Designing a nanobody against DNA gyrase subunit A

The target is DNA gyrase subunit A from Mycobacterium xenopi.

Target sequence, possibly a single domain: CITGDALVALPEGESVRIADIVPGARPNSDNAIDLKVLDRHGNPVLADRLFHSGEHPVYTVRTVEGLRVTGTANHPLLCLVDVAGVPTLLWKLIDEIKPGDYAVIQRSAFSVDCAGFARGKPEFAPTTYTVGVPGLVRFLEAHHRDPDAQAIADELTDGRFYYAKVASVTDAGVQPVYSLRVDTADHAFITNGFVSHN

Starting nanobody, numbered sequentially along the chain: EVQLVESGGGVVQPGGSLRLSCAASGFTFSSYWMYWYRQAAGIERELIARIDDDGDTYYVDSVKGRFTISRDNSENTMYLQMNSLRAEDTGLYYCAKDEDPTSSYLELIWGQGTLVTVSS

Folding the sequences together gives this model.
Amino acid sequence: CITGDALVALPEGESVRIADIVPGARPNSDNAIDLKVLDRHGNPVLADRLFHSGEHPVYTVRTVEGLRVTGTANHPLLCLVDVAGVPTLLWKLIDEIKPGDYAVIQRSAFSVDCAGFARGKPEFAPTTYTVGVPGLVRFLEAHHRDPDAQAIADELTDGRFYYAKVASVTDAGVQPVYSLRVDTADHAFITNGFVSHN
Amino acid sequence: EVQLVESGGGVVQPGGSLRLSCAASGFTFSSYWMYWYRQAAGIERELIARIDDDGDTYYVDSVKGRFTISRDNSENTMYLQMNSLRAEDTGLYYCAKDEDPTSSYLELIWGQGTLVTVSS
């Protein structure tokens, strides 16, 4: 679950505060909704439930760029993890995230140049984004003839992803928290640029 | 209210040095993380360095060892000392501030930028 002022990415560069999706939702409620949100690839998908889970202890994950999201210890975020020398996209709970970890940022959710990470300005100058993927060069050197290795590299170098180094994870007190249910197998939606799991 | 004014840009030879300044006003400067970004023609702005409210620093790999970020809280001023400049360091350099560090999401406030040209 995430705090109410988290911005959920919508199609066409729009966003909404998660607390504003069902204004006046009661604590500990499950609300039917019909909202198009963006998945991890920036594609529109249907969110069909909004949960208000009441007040819970929350923590802020902050990157070196200052990007941040605040949620409960069990809230999963998509991260880039080295699994036995293979750079892998995995869900990590906020409780498992440490300084130096890499969080995945979905750039298309902001409609901004990635240098600015500014909300709600679709007319920003055209961008050329070059993504440095931690460990990828070493991985490809070790596996240069493996077609599965190239498919991994192709997914990780998608210009829609940015890999942000975590600077801190800090206590943010007790706050009202929310979650969405996304009607897809991936169960992903975008919050403050981070890829969240419902 | 919030104003960030960069200065110190100019033309310099490769291997040379420049010191950029960012004069800040309209907020409690000492309480904020402050950033330097740069933008070369035709590409996106990129983070160069950050200095937090405790003075801890971060640098991207391309400038580590060559650039030094610092702050003087008594003068409400942030600095970027740039040494061993290269042609690829040419660009518009921006001072930036997190609008509200207590907000759950990042929104940056930008200065106008100061131009650095590294050419022979």

All structures and outcomes described here are computed predictions, and none has been verified by measurement.

Step 1 puts glutamine in place of Arg50, in the binder's CDR2, and seems to hurt predicted binding badly. The arginine hydrogen-bonds to the backbone of target Val64, whereas the mutant cannot be placed reliably. Glutamine may be too short to keep that bond, though this alone need not explain the loss. The starting design remains the template, the best design so far, on which each step is built and against which it is judged.

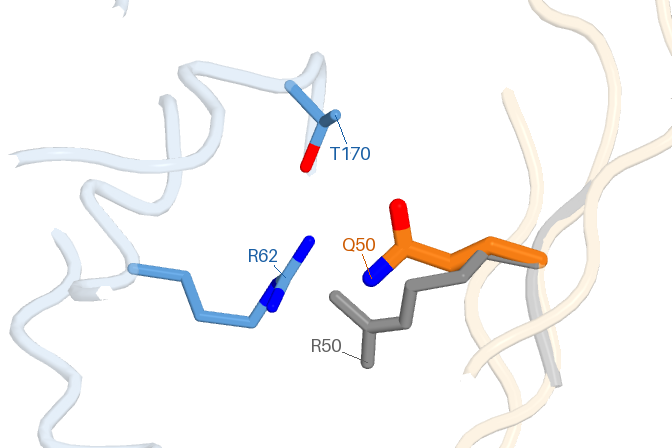
Glutamine (orange) in place of Arg50 (gray), with target Arg62 and Thr170 (blue) and the old binder overlaid on the new pose. Here and below, any dashes link polar atoms that lie close in one sampled model; the text follows the consensus of the predictions, so the two can differ.

In step 2, the binder carrying aspartate in place of Ser104, in CDR3, is predicted to underperform the template. The serine hydrogen-bonds to both the side chain and backbone of target Asp5, and its own backbone bonds to target Asn192. The mutant has no dependable pose, but a negative charge beside Asp5 would probably be repelled. Serine stays.

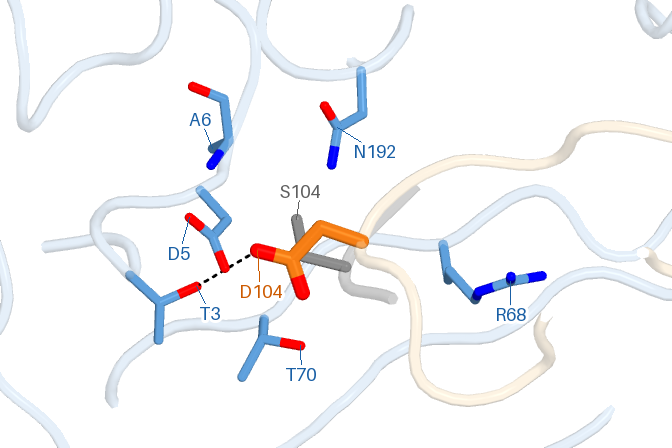
Aspartate in place of Ser104, with target Asp5, Arg68 and Asn192.

If you put methionine in place of Tyr58 in CDR2 and glutamate in place of Asp98 in CDR3, as step 3 does, predicted binding stays about level. Methionine keeps the tyrosine's contact with target Val64 and adds Glu65. Aspartate forms salt bridges with target Arg62 and Arg68, while glutamate keeps only the latter. The binder shifts, gaining packing on target Gly66, Phe117 and Phe124 but losing backbone hydrogen bonds to Arg68. Gains and losses may cancel, and neither mutation is kept.

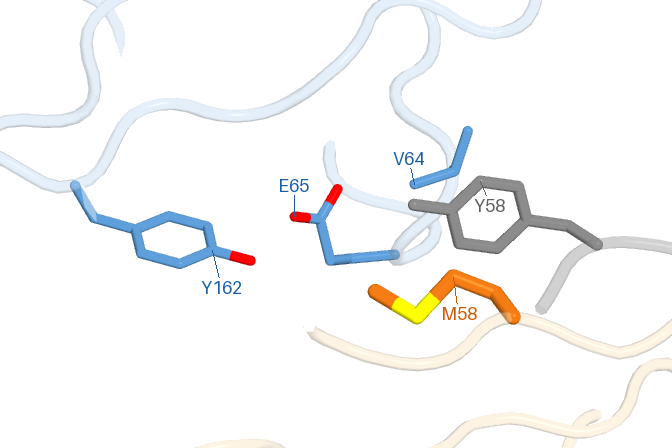
Methionine in place of Tyr58, with target Val64, Glu65 and Tyr162.

Introducing aspartate in place of Pro101, in CDR3, lowers predicted affinity in step 4. The proline only grazes target Arg62 and Arg68, and the mutant's placement is uncertain, so contacts explain little. Proline restricts the backbone and may hold this loop in a useful shape. It stays in the template.

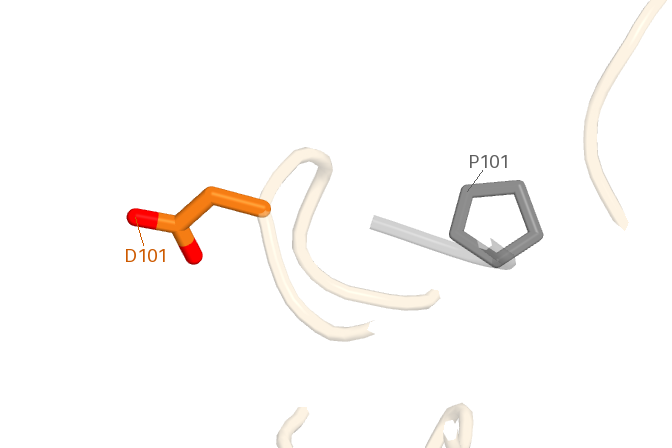
Aspartate in place of Pro101, with the old binder overlaid on the new pose and no target residue near enough to draw.

Step 5 evaluates glutamate in place of Tyr105, in CDR3, which hurts modelled binding and is dropped. The tyrosine rests against target Leu7 and Asn192, and its backbone hydrogen-bonds to target Arg68. No trustworthy pose emerges for glutamate, whose charge is presumably a poor match for the nonpolar leucine.

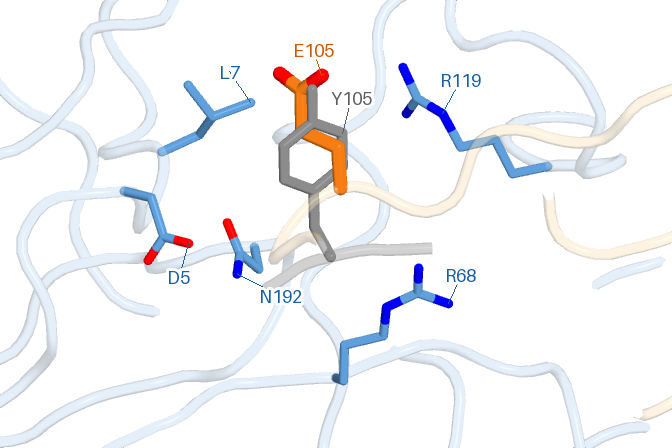
Glutamate in place of Tyr105, with target Leu7, Arg68 and Asn192.

Step 6, leucine in place of Tyr105, seems to matter little for predicted binding. Leucine retains the packing on target Leu7 and the backbone bond to Arg68, but gives up Asn192. The pose moves, adding framework contacts with target Lys121 and Phe124, while binder Ser104 trades a hydrogen bond to target Asp5 for packing. A nonpolar side chain appears sufficient at 105, but without a gain the template keeps tyrosine.

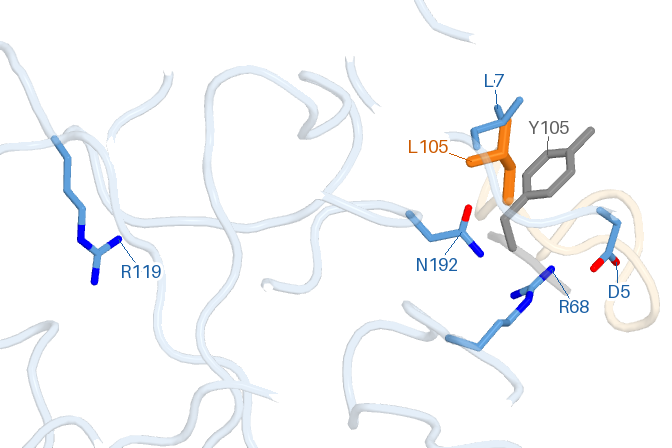
Leucine in place of Tyr105, with target Leu7, Arg68 and Asn192.

The binder of step 7, carrying tryptophan in place of Asp98, falls short of the template in predicted binding. A bulky, neutral ring cannot reproduce the aspartate's salt bridges to target Arg62 and Arg68. That is a likely cause, although the mutant gives no clear pose to check it against. Aspartate stays.

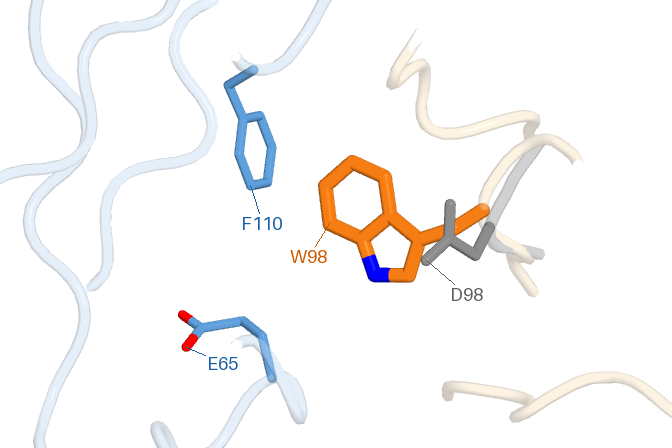
Tryptophan in place of Asp98, with target Glu65 and Phe110 and the old binder overlaid on the new pose.

If you put tryptophan in place of Tyr105, in step 8, binding is expected to stay roughly the same. Tryptophan might cover target Leu7 as tyrosine and leucine do, which would fit a preference for hydrophobic side chains here. Its pose is too uncertain to confirm this, and the template is unchanged.

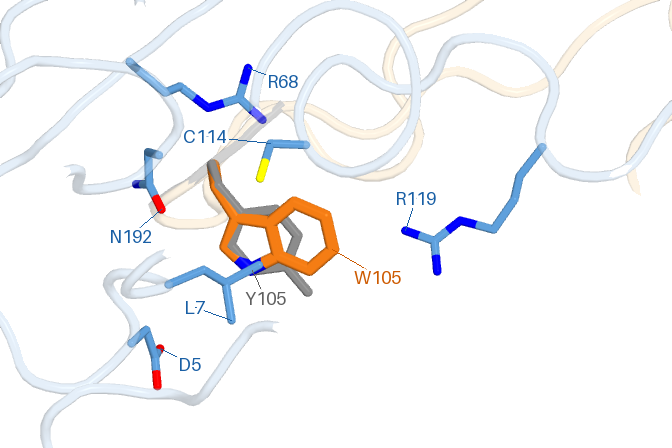
Tryptophan in place of Tyr105, with target Leu7, Arg68, Cys114 and Asn192.

Introducing valine in place of Arg50, in step 9, leaves predicted affinity about where it was. Valine loses the hydrogen bond to target Val64 and hardly reaches that residue. In the shifted pose, binder Trp33 packs against Val64 and binder Tyr37 engages target Tyr129, while binder Glu44 loses its salt bridge to target Arg107. The arginine's bond thus looks replaceable, and its loss cannot by itself explain glutamine's poor showing. Valine is not adopted.

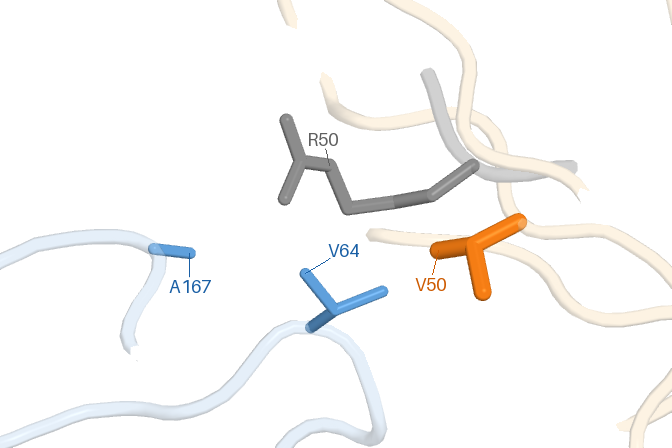
Valine in place of Arg50, with target Val64 and Ala167.

Step 10 evaluates phenylalanine in place of Trp33, in CDR1, together with methionine in place of Ser104, and the pair greatly hurts modelled binding. In the template, the tryptophan lies against target Arg62 and the serine bonds to target Asp5. The mutant cannot be positioned with confidence. A smaller ring, a missing hydroxyl or both could be responsible, and both mutations are dropped.

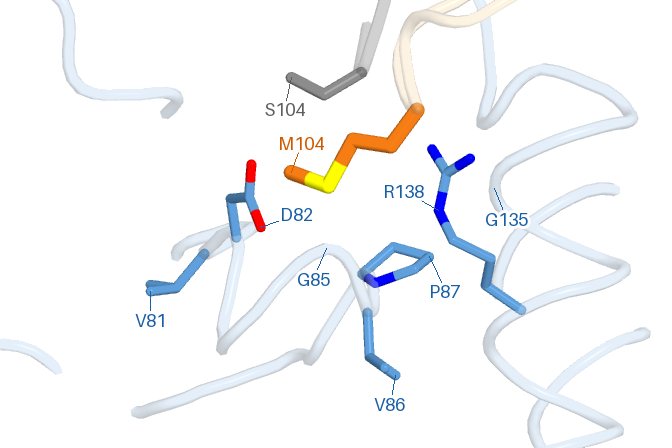
Methionine in place of Ser104, with target Val81, Val86, Pro87 and Arg138 and the old binder overlaid on the new pose.

Step 11, phenylalanine in place of Tyr58 with alanine in place of Ser103 in CDR3, seems to help predicted binding slightly. Each mutation removes a hydroxyl. Although the pose shifts, the ring at 58 still meets target Val64, and the backbone at 103 still bonds to target Arg68. Neither hydroxyl appears necessary, but the contacts do not explain the small gain or assign it to either mutation. Both enter the template.

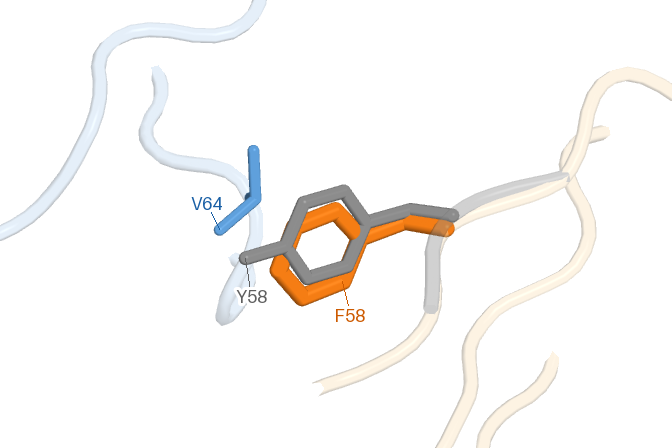
Phenylalanine in place of Tyr58, with target Val64.

In step 12, the binder carrying lysine in place of Glu99, in CDR3, is predicted to outperform the template. Neither side chain makes a lasting contact with the target, so any explanation is indirect. Removing a negative charge between binder Asp98 and Asp100 might ease repulsion within the loop. Lysine is carried forward.

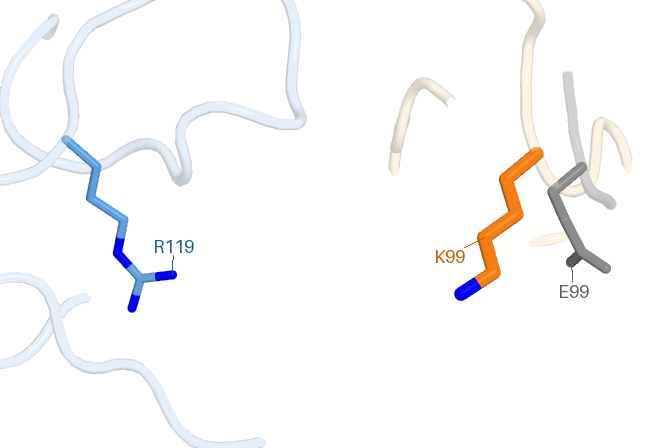
Lysine in place of Glu99, with target Arg119.

If you then put asparagine in place of Lys99, in step 13, predicted binding holds about steady. Position 99 still has no stable partner. The binder shifts, and its Glu44 exchanges the salt bridge to target Arg107 for contacts with target Val112 and Arg119. Since a neutral residue does about as well, the previous gain probably owes more to losing glutamate than to adding a positive charge. The template keeps lysine.

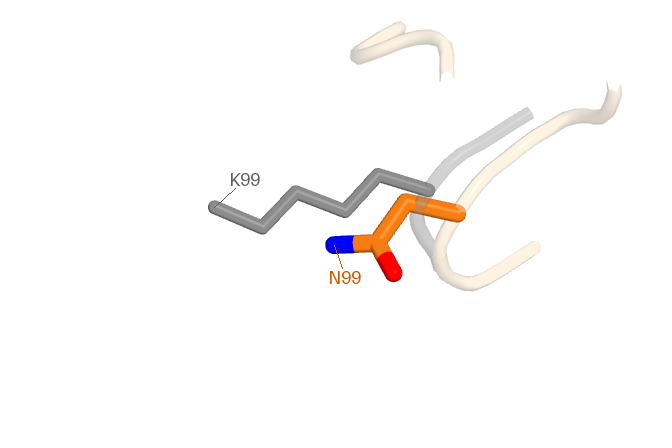
Asparagine in place of Lys99, with no target residue near enough to draw.

Introducing tyrosine in place of Ser104, in step 14, sharply lowers predicted affinity. The serine hydrogen-bonds to target Asp5 and, through its backbone, to Asn192, while the mutant finds no convincing pose. Tyrosine also has a hydroxyl, but carries it at the end of a large ring that probably does not fit here. Serine stays.

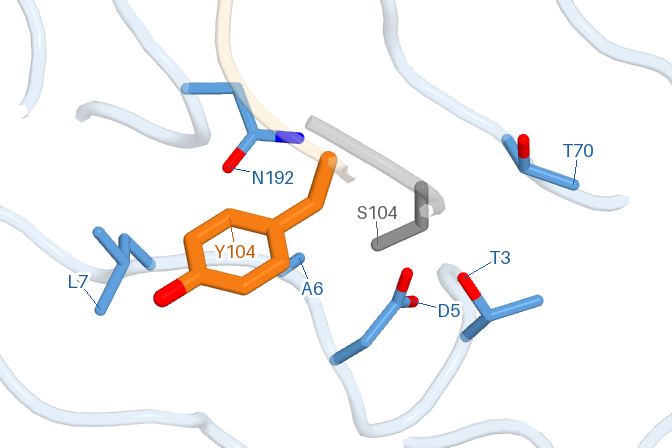
Tyrosine in place of Ser104, with target Asp5, Leu7 and Asn192.

Step 15 evaluates tyrosine in place of Leu108, in CDR3, which greatly helps modelled binding. Leucine only brushes target Asp113, Cys114 and Ala115. Tyrosine hydrogen-bonds to the backbone of target Glu65, and binder Tyr35 gains a bond to the backbone of target Val64. The longer side chain and its polar tip seem to turn a loose contact into an anchor. It joins the template.

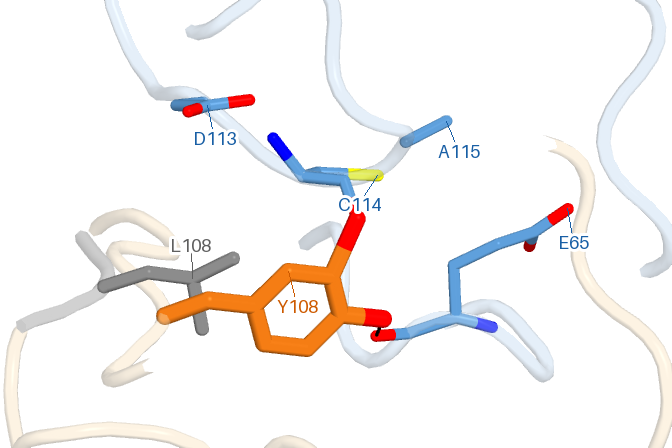
Tyrosine in place of Leu108, with target Glu65, Asp113, Cys114 and Ala115.

Step 16, glutamine in place of Ala103, seems to help predicted binding and is kept. Glutamine makes the same backbone hydrogen bond to target Arg68 as alanine and serine do. That bond needs no particular side chain, so the contacts leave the improvement unexplained.

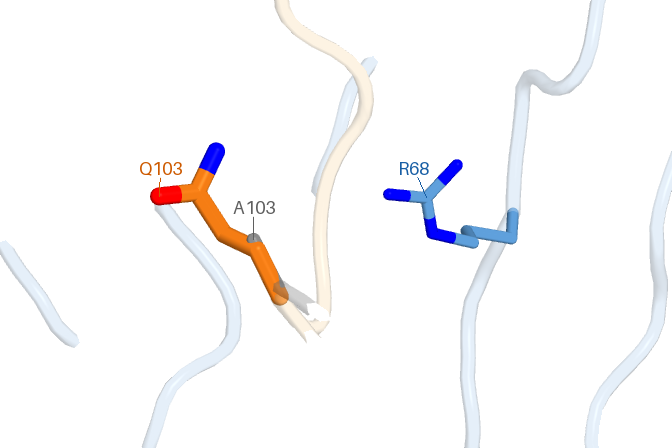
Glutamine in place of Ala103, with target Arg68.

The binder of step 17, carrying valine in place of Leu106 in CDR3, is predicted to fall far below the template. Leucine lies across target Gly66, Leu67 and Cys114, and the shorter valine reaches only the first two. The pose shifts and new framework contacts appear, but binder Tyr35 loses its bonds to the backbone of target Val64 and Glu65. Leucine's reach may help seat the whole binder, and it is retained.

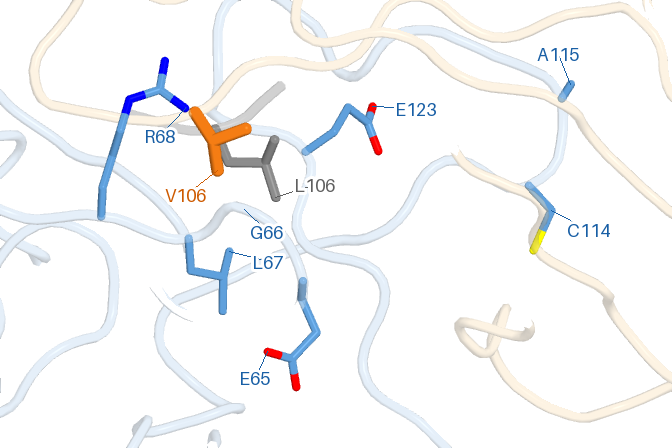
Valine in place of Leu106, with target Gly66, Leu67 and Cys114.

If you put aspartate in place of Ser104 and leucine in place of Tyr108, in step 18, predicted binding drops steeply. The mutant has no reliable pose. It lacks both the serine that bonds to target Asp5 and the tyrosine that bonds to target Glu65 and packs against Cys114 and Ala115. Steps 2 and 15 suggest that each mutation contributes, and neither is kept.

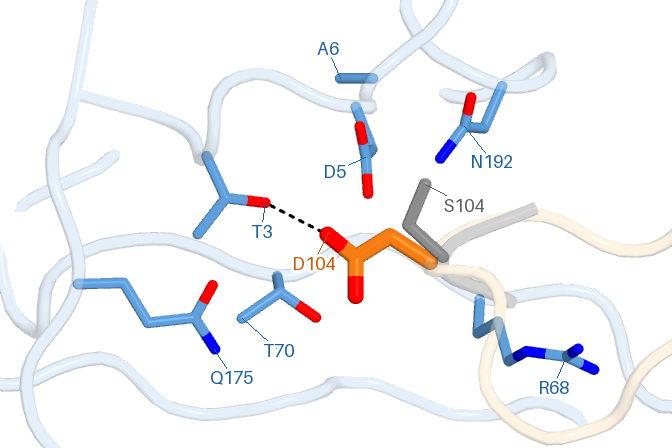
Aspartate in place of Ser104, with target Asp5, Arg68, Gln175 and Asn192.

The best design overall is the template from step 16, which is predicted to bind far better than the starting nanobody, through a confidently modelled interface. It carries phenylalanine in place of Tyr58, lysine in place of Glu99, glutamine in place of Ser103 and tyrosine in place of Leu108.

Final sequence: EVQLVESGGGVVQPGGSLRLSCAASGFTFSSYWMYWYRQAAGIERELIARIDDDGDTFYVDSVKGRFTISRDNSENTMYLQMNSLRAEDTGLYYCAKDKDPTQSYLEYIWGQGTLVTVSS

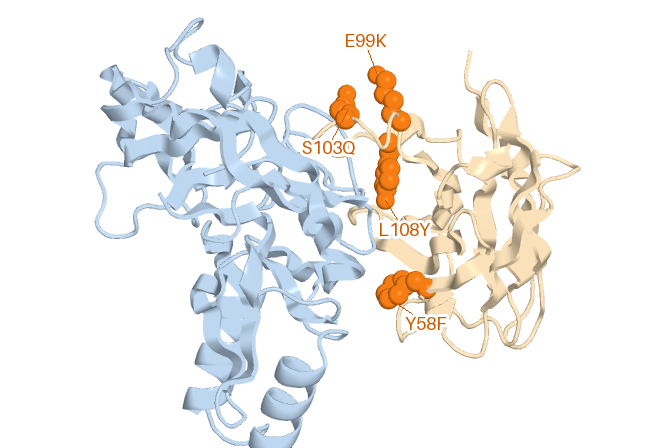
The whole final complex, with the target pale blue, the binder pale orange and the side chains that differ from the start as orange spheres.

The predictions favor a binder that grips the target from Val64 to Arg68, largely through CDR3. In that loop they favor an acidic residue at 98 to pair with target Arg68, a small serine at 104 beside target Asp5, and a hydrophobic side chain at 105 against target Leu7. They also favor leucine at 106 to span target Gly66, Leu67 and Cys114, and tyrosine at 108 to reach the backbone of target Glu65. Glutamine at 103 and lysine or asparagine at 99 are preferred for less clear reasons. Outside the loop, binder Tyr35, Leu47 and Phe58 hold target Val64 and Glu65, and binder Glu44 pairs with target Arg107.

The binder changes to avoid, on these predictions, are an acidic residue at 99, 101, 104 or 105, a bulky ring at 98 or 104, glutamine at 50, valine at 106 and a return to leucine at 108.